# Side-chain changes in a minibinder against a DUF1902 domain-containing protein

The target is a DUF1902 domain-containing protein from Alphaproteobacteria.

Target sequence: MGSLKSRRKSFTFNERTLEIRVVFDDDAEWTTWVYEDGHRLAAVASIEHETVVEGLTQGNDVIGDLIEASVSDVLAGDVELPPRKVS

Starting binder sequence: ERRRRRRERRRRRRRRRVEIWVRRMIRRLQRRLERLKRRGVSKEAMREAANRRYARHARLLAGFDPYFRELARRAFEEFLERFLNQ

Computed backbone of the complex, before any changes:
């Protein structure tokens, strides 16, 4: 089985190839981050681990929903990104 | 009676998680709205942006009873009205 931490989604925004990845911290929270070329750029959204676990017992893919919401946030221009690197 | 107490504790924990979630979402939204306000974005555009952002994230509460989803929605709406009417 793949782990939840391996979940990611690539997409294109303003001719940049970006990727949403999930990070789990010691405070029992899942956070989505925008990556570009392996560099971490910005945090987008979060959800508590207990909500993810309860979702699994209910047949809900909460991490998937978090990722999709985060992709949509970036596409909507709601996430500040650093200037595009040229080289 | 014991069964009743367990149900009440479970509901309190779920309420708390929803309250924490909406507070964190509002914090991020507030920072976004403050940036838009500094740039001179209209109240109507800020309202639209806030509503779109809330709608995108409200799916994360799909596993909660409608009561808890409405609790979060009311907190969001109350914050937005306060922010826009300052």
């Amino acid at each position: 089985m793949g782990s939840l931490k391996s979940r990611r989604k690539s997409f294109t925004f303003n001719e940049r190839t970006l990727e949403i990845r999930v990070v789990f911290d010691d405070d029992a929270e899942w956070t989505t981050w925008v990556y570009e070329d392996g560099h971490r750029l910005a945090a987008v959204a979060s959800i508590e681990h207990e909500t993810v676990v309860e979702g699994l017992t209910q047949g809900n893919d909460v991490i998937g929903d978090l990722i999709e919401a985060s992709v949509s946030d970036v596409l909507a221009g709601d996430v500040e990104l650093p200037p595009r690197k040229v080289s | 009676e014991r069964r009743r107490r367990r149900r009440e504790r479970r509901r309190r924990r779920r309420r708390r998680r929803v309250e924490i979630w909406v507070r964190r979402m509002i914090r991020r939204l507030q920072r976004r709205l403050e940036r838009l306000k500094r740039r001179g974005v209209s109240k109507e555009a800020m309202r639209e942006a806030a509503n779109r952002r809330y709608a995108r994230h409200a799916r994360l509460l799909a596993g909660f009873d409608p009561y808890f989803r409405e609790l979060a929605r009311r907190a969001f709406e109350e914050f937005l009205e306060r922010f826009l009417n300052q």

All structures and effects on binding described here are computed predictions, not measurements.

## The acidic side chains of the target

Step 1 makes p.Arg13Glu/p.Arg17Leu/p.Arg32Lys in helix 1 of the starting binder, the initial parent. Arg13 forms a salt bridge with target Glu50, Arg17 pairs with target Glu50 and Glu54 and hydrogen-bonds to Thr51, and Arg32 pairs with target Asp78 and bonds to the Gly77 backbone. The variant is predicted to bind far worse. Glu13 has no lasting contact, Leu17 lies against target Glu48 and Glu50, and Lys32 keeps the salt bridge without the backbone bond. Lost charge complementarity is a plausible cause, though no single change can be blamed.

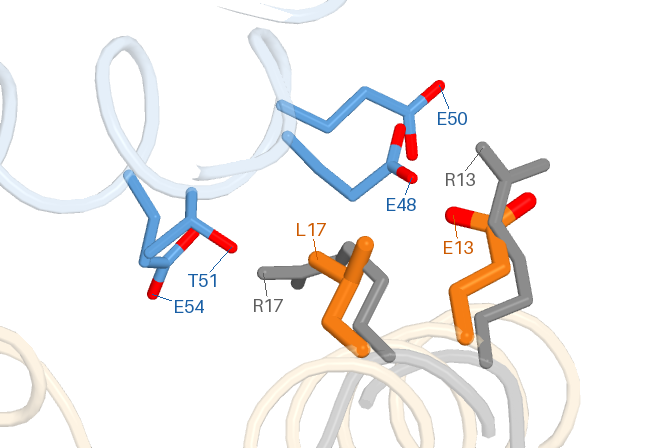
The changes p.Arg13Glu/p.Arg17Leu near target Glu48, Glu50, Thr51 and Glu54, with old side chains gray, new ones orange and target residues blue. In every panel, a dashed line is a polar contact in that particular model; the text counts only contacts that most of the models share.

Step 2, p.Arg56Asn, replaces a helix 2 arginine that rests on target Ser72 and pairs with Asp73 and Asp78. Predicted binding is much worse than the parent's. Asn56 only grazes target Ala69 and Ser72, probably because a short, neutral amide cannot span the gap to the aspartates.

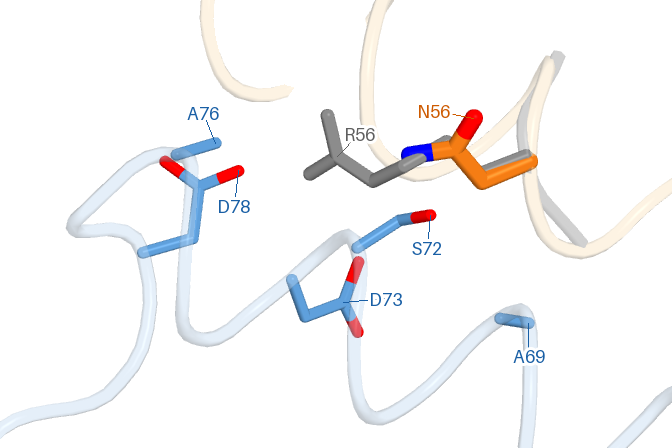
The change p.Arg56Asn beside target Ala69, Ser72, Asp73 and Asp78.

In step 3, p.Arg14Ile alters a helix 1 residue that forms a salt bridge with target Glu54. This design is predicted to bind far worse. Ile14 still touches Glu54 but cannot offset its charge, and binder Arg17 loses its bonds to target Thr51 and Glu54. The effect thus appears to spread to neighbouring polar contacts.

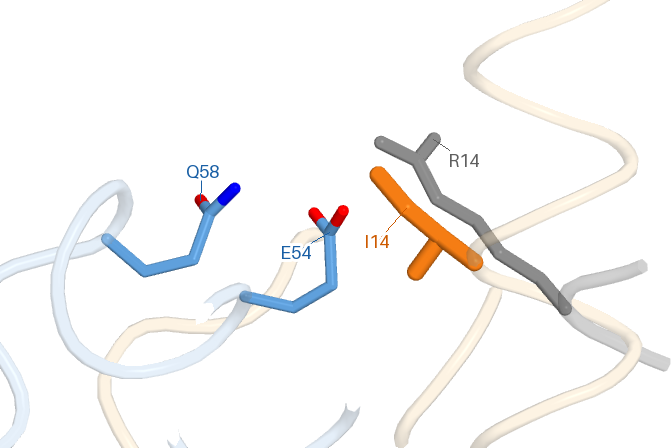
The change p.Arg14Ile with target Glu54 and Gln58.

Step 4 combines p.Arg24Gly/p.Arg35Met/p.Arg56Glu. In the parent, Arg24 pairs with target Glu29 and Glu48, Arg35 with target Glu80, and Arg56 with target Asp73 and Asp78. The combination is predicted to bind much worse, and it cannot be placed reliably on the target. Removing positive charges while setting a carboxylate opposite aspartates is a likely cause.

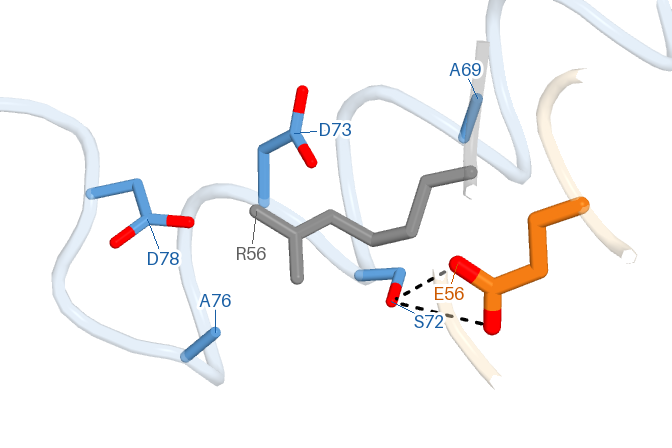
The change p.Arg56Glu with target Ser72, Asp73 and Asp78.

Step 5, p.Arg24Trp/p.Arg59Ala, replaces the helix 1 partner of target Glu29 and Glu48 and the helix 2 partner of target Asp65. Far worse binding is predicted, with no dependable arrangement of the complex. Lost salt bridges or the bulk of the indole could be responsible.

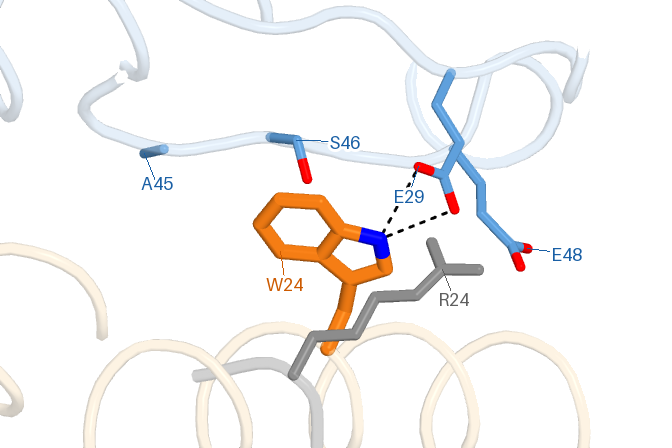
The change p.Arg24Trp near target Glu29, Ala45, Ser46 and Glu48.

Step 6 makes p.Arg14Leu, again at the arginine paired with target Glu54. The result is predicted to bind far worse, so the starting design remains the parent. Leu14 lies against Glu54, while binder Arg17 gives up target Thr51 and Glu54 and pairs with Glu48. The agreement between leucine and isoleucine suggests that hydrophobic contact cannot stand in for charge here.

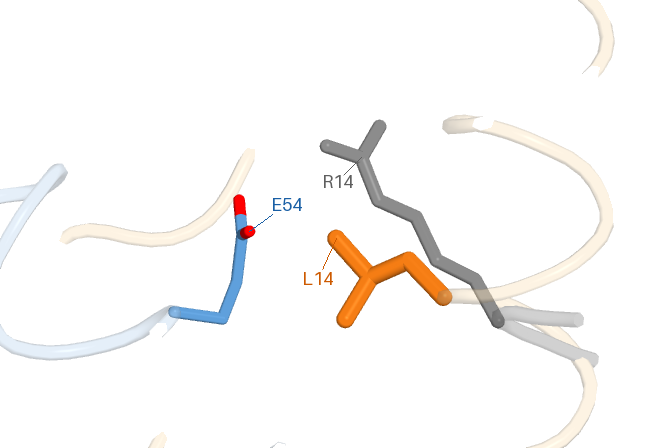
The change p.Arg14Leu beside target Glu54.

## The target strand from Ala43 to Glu48

Step 7, p.Ile20Gly, removes a helix 1 side chain that rests against target Glu48. The variant is predicted to bind better and becomes the parent. Gly20 makes no persistent contact, but binder Arg24 gains a hydrogen bond to target Ser46. A branched hydrocarbon is a poor partner for glutamate, and its removal may let Arg24 settle against the strand.

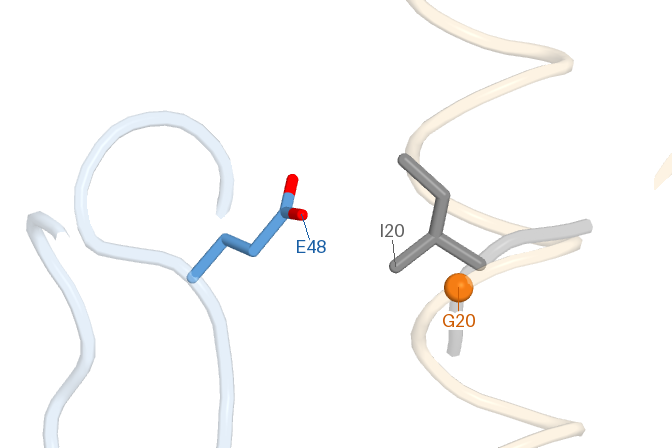
The change p.Ile20Gly beside target Glu48.

Step 8 introduces p.Arg24Gly/p.Ala45Glu/p.Arg53Trp. Arg24 now engages target Glu29, Ser46 and Glu48; on binder helix 2, Ala45 has no regular partner and Arg53 pairs with target Asp73. Binding is predicted to be much worse, and the binder's position becomes uncertain. Loss of the arginines' salt bridges is a reasonable explanation, but the changes cannot be separated.

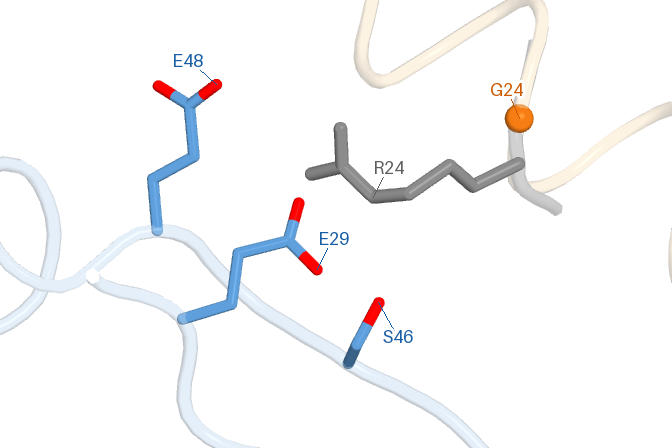
The change p.Arg24Gly, with the variant laid onto the parent's pose, near target Glu29, Ser46 and Glu48.

Step 9 applies p.Arg17Val/p.Arg24Tyr/p.Arg28Tyr along helix 1. Arg17 contacts target Glu48, Glu50, Thr51 and Glu54, Arg24 has the partners just described, and Arg28 lies on target Val44 and Ala45, bonding to the Val44 backbone. This variant is predicted to bind far worse. Val17 touches target Thr51 and Glu54 and the tyrosines cover the strand from Val44 to Ile47, while binder Trp21 leaves target Ile47. The new packing, even with salt bridges from other arginines, apparently fails to replace what is lost.

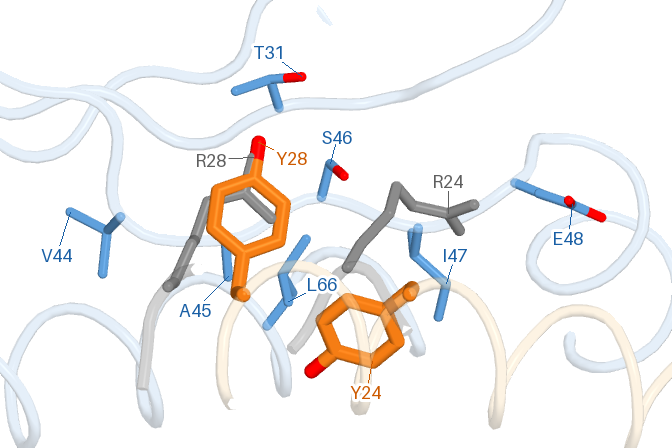
The changes p.Arg24Tyr/p.Arg28Tyr along target Val44 to Glu48.

In step 10, p.Trp21Tyr exchanges the helix 1 aromatic residue that sits on target Ile47. The design is predicted to bind much worse and has no well-defined placement. Tyrosine's smaller, more polar ring may cover this hydrophobic spot inadequately.

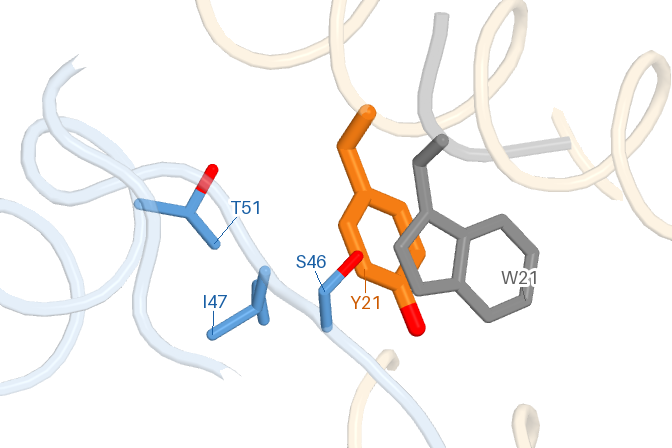
The change p.Trp21Tyr with target Ser46, Ile47 and Thr51.

Step 11 is p.Arg28His, at the residue lying over target Val44 and Ala45. Worse binding is predicted. His28 keeps that packing and the backbone bond and adds a hydrogen bond to target Ser46, while binder Arg24 loses its bond to that serine and binder Arg17 its bond to target Thr51. These mixed exchanges do not clearly explain the decline.

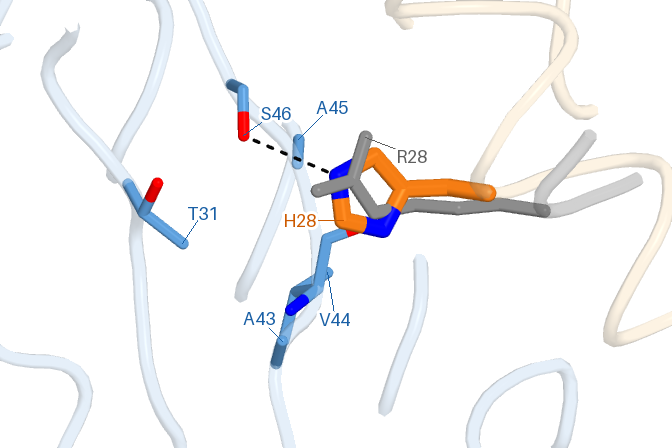
The change p.Arg28His near target Ala43, Val44, Ala45 and Ser46.

## Binder helix 2, the adjoining loop and the middle of helix 1

Step 12, p.Leu60Val, shortens a helix 2 residue in contact with target Asp65 and Leu66. It is predicted to bind worse than the parent. Val60 keeps target Leu66 but trades Asp65 for Ile47 and Val62. Valine's shorter reach or lower helix propensity may account for the cost.

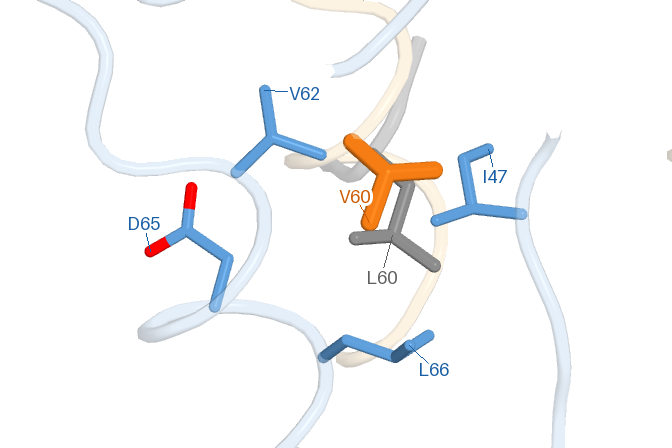
The change p.Leu60Val among target Ile47, Val62, Asp65 and Leu66.

Step 13 makes p.Gly63Asn in the binder loop, where the glycine backbone hydrogen-bonds to target Gln58. Predicted binding is essentially unchanged, and the parent is retained. Asn63 leans on target Gln58 and bonds to Asn60, seemingly an even trade.

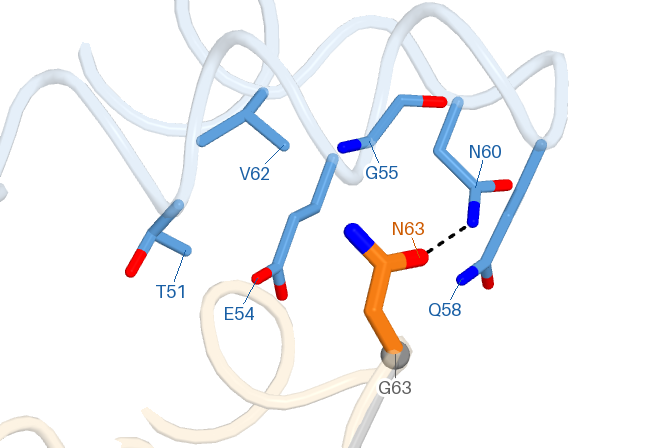
The change p.Gly63Asn near target Gln58 and Asn60.

Step 14 pairs p.Trp21Tyr/p.Arg24Pro, replacing the ring on target Ile47 and the arginine that reaches target Glu29, Ser46 and Glu48. The variant is predicted to bind far worse. Tyr21 merely brushes target Ile47 and Thr51, and Pro24 sits on target Ser46 and Ile47 without salt bridges. Proline may also distort helix 1, although step 10 shows that the tyrosine alone suffices for a large predicted loss.

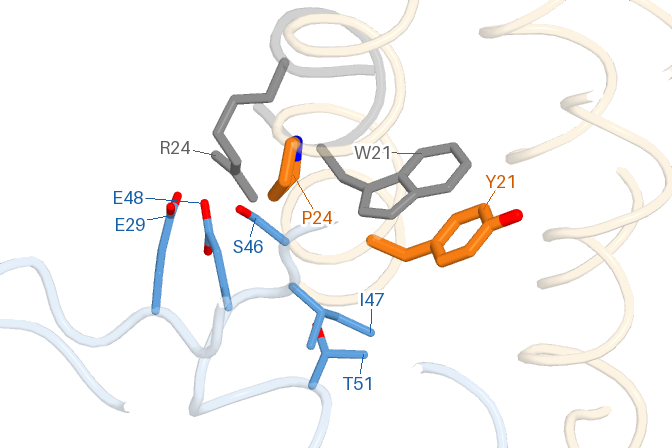
The changes p.Trp21Tyr/p.Arg24Pro with target Glu29, Ser46, Ile47, Glu48 and Thr51.

Step 15 brings together p.Arg32Tyr/p.Arg56Lys/p.Leu60Tyr. Arg32 contacts target Gly77 and Asp78, Arg56 target Ser72, Asp73 and Asp78, and Leu60 target Asp65 and Leu66. Much worse binding is predicted, and no trustworthy complex emerges. The tyrosines may crowd the interface, and lysine may link the aspartates less well than a broad guanidinium group does.

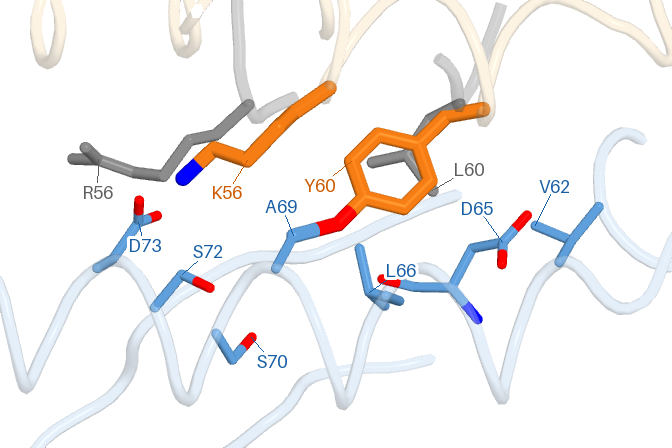
The changes p.Arg56Lys/p.Leu60Tyr near target Asp65, Leu66, Ser72 and Asp73.

Step 16 repeats p.Arg56Asn in the parent carrying Gly20, where Arg56 still pairs with target Asp73 and Asp78. This design is predicted to bind worse. Asn56 again only skims target Ala69 and Ser72, and binder Arg24 loses its bond to target Ser46. The penalty is smaller than in step 2, but both suggest a need for a long, positive side chain.

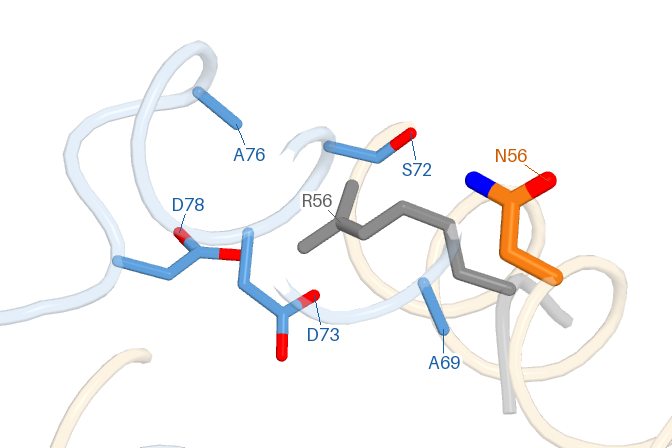
The change p.Arg56Asn with target Ala69, Ser72, Asp73 and Asp78.

## Along the length of binder helix 1

Step 17 combines p.Arg28His/p.Arg32Gln/p.Gly63Asn. In the parent, Arg28 lies on target Val44 and Ala45, Arg32 engages target Gly77 and Asp78, and Gly63 bonds to target Gln58. The combination is predicted to bind better and is carried forward as the parent. His28 covers target Ala43 to Ala45 and bonds to Ser46, Gln32 hydrogen-bonds to target Asp78, and Asn63 lightly touches target Asn60. Binder Arg24 now lies along target Ser46 to Glu48, although binder Arg14 loses its salt bridge.

Alone, His28 is unfavourable and Asn63 neutral, so the gain may come from Gln32 or from the changes acting together. Shorter side chains might let helix 1 fit the strand more closely, but Gln32 is never tested by itself.

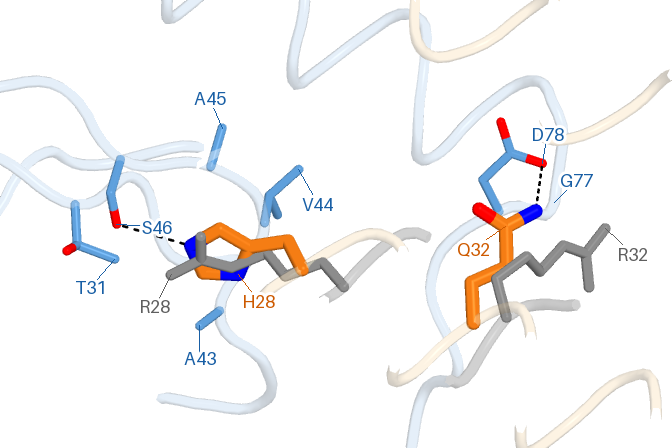
The changes p.Arg28His/p.Arg32Gln beside target Ala43 to Ser46, Gly77 and Asp78.

Step 18 makes p.Arg17Leu/p.Arg59Pro. Arg17 pairs with target Glu50 and Glu54, whereas Arg59 has no stable partner in this parent. Better binding is predicted, and the variant becomes the parent. Leu17 rests on target Glu50, Pro59 makes no lasting contact, and binder Arg13 takes over the salt bridges to target Glu50 and Glu54. That handover is impossible in step 1, where Leu17 comes with Glu13, which may explain the contrast. A contribution from the proline cannot be excluded.

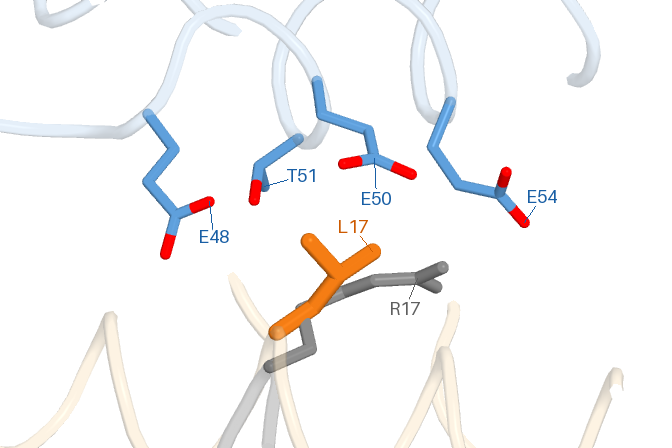
The change p.Arg17Leu near target Glu48, Glu50, Thr51 and Glu54.

Step 19, p.His28Gly, removes the ring that covers target Ala43 to Ala45 and bonds to Ser46. The variant is predicted to bind far worse and is not kept. Gly28 has no sustained contact, and binder Arg53 loses packing against target Asp73 and Asp78. Position 28 therefore seems to need a side chain that fills the space over the strand.

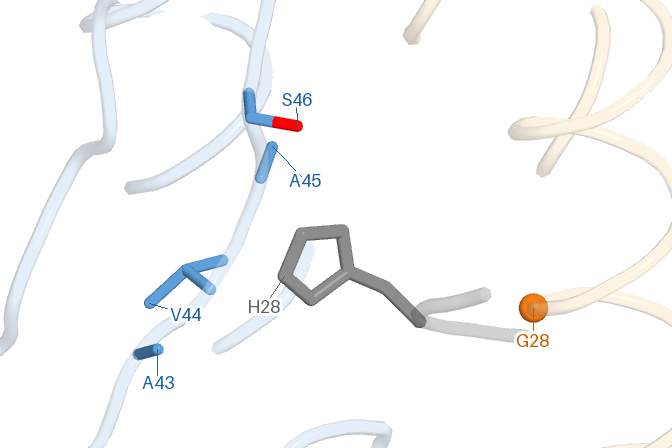
The change p.His28Gly opposite target Ala43, Val44, Ala45 and Ser46.

## The interface as a whole

The best design is that of step 18, which is predicted to bind far better than the start. It carries p.Arg17Leu/p.Ile20Gly/p.Arg28His/p.Arg32Gln/p.Arg59Pro/p.Gly63Asn.

Final binder sequence: ERRRRRRERRRRRRRRLVEGWVRRMIRHLQRQLERLKRRGVSKEAMREAANRRYARHAPLLANFDPYFRELARRAFEEFLERFLNQ

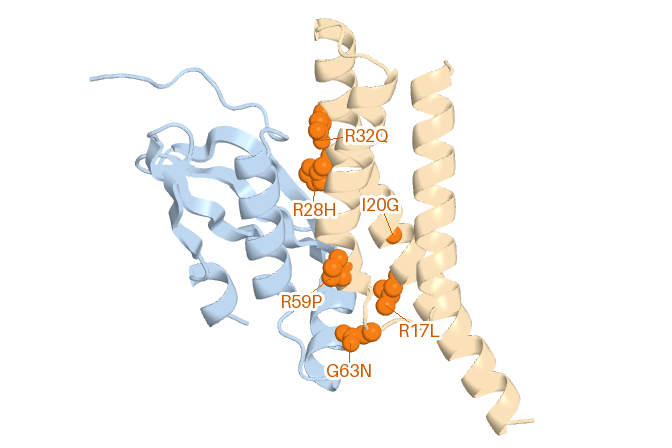
The final complex, with the target pale blue, the binder pale orange and the side chains that differ from the start as orange spheres.

The predictions favor a binder that meets the target's carboxylates with arginines. Single changes support this at binder position 14, opposite target Glu54, and position 56, opposite target Asp73 and Asp78. Binder Arg24 reaches target Glu29 and Glu48, and every variant lacking it is predicted to bind far worse, though each has other changes too. In the final model, binder Arg13, Arg16, Arg27, Arg35 and Arg53 extend the salt bridges, and binder His57 hydrogen-bonds to target Asp73.

Among these charges, the predictions favor well-fitted packing: tryptophan at binder position 21 over target Ile47, leucine at 60 against target Leu66, and glycine rather than isoleucine at 20. Histidine at 28 suits the strand when accompanied by binder Gln32 and Asn63. Leucine at 17 is favored together with binder Pro59, in a design where Arg13 can serve the nearby glutamates.

The predictions argue against aliphatic residues at binder position 14, a short neutral residue at 56, tyrosine at 21, valine at 60 and glycine at 28. Less directly, they also argue against acidic residues facing the target's own, and against removing an arginine when no other side chain can take over its polar contacts.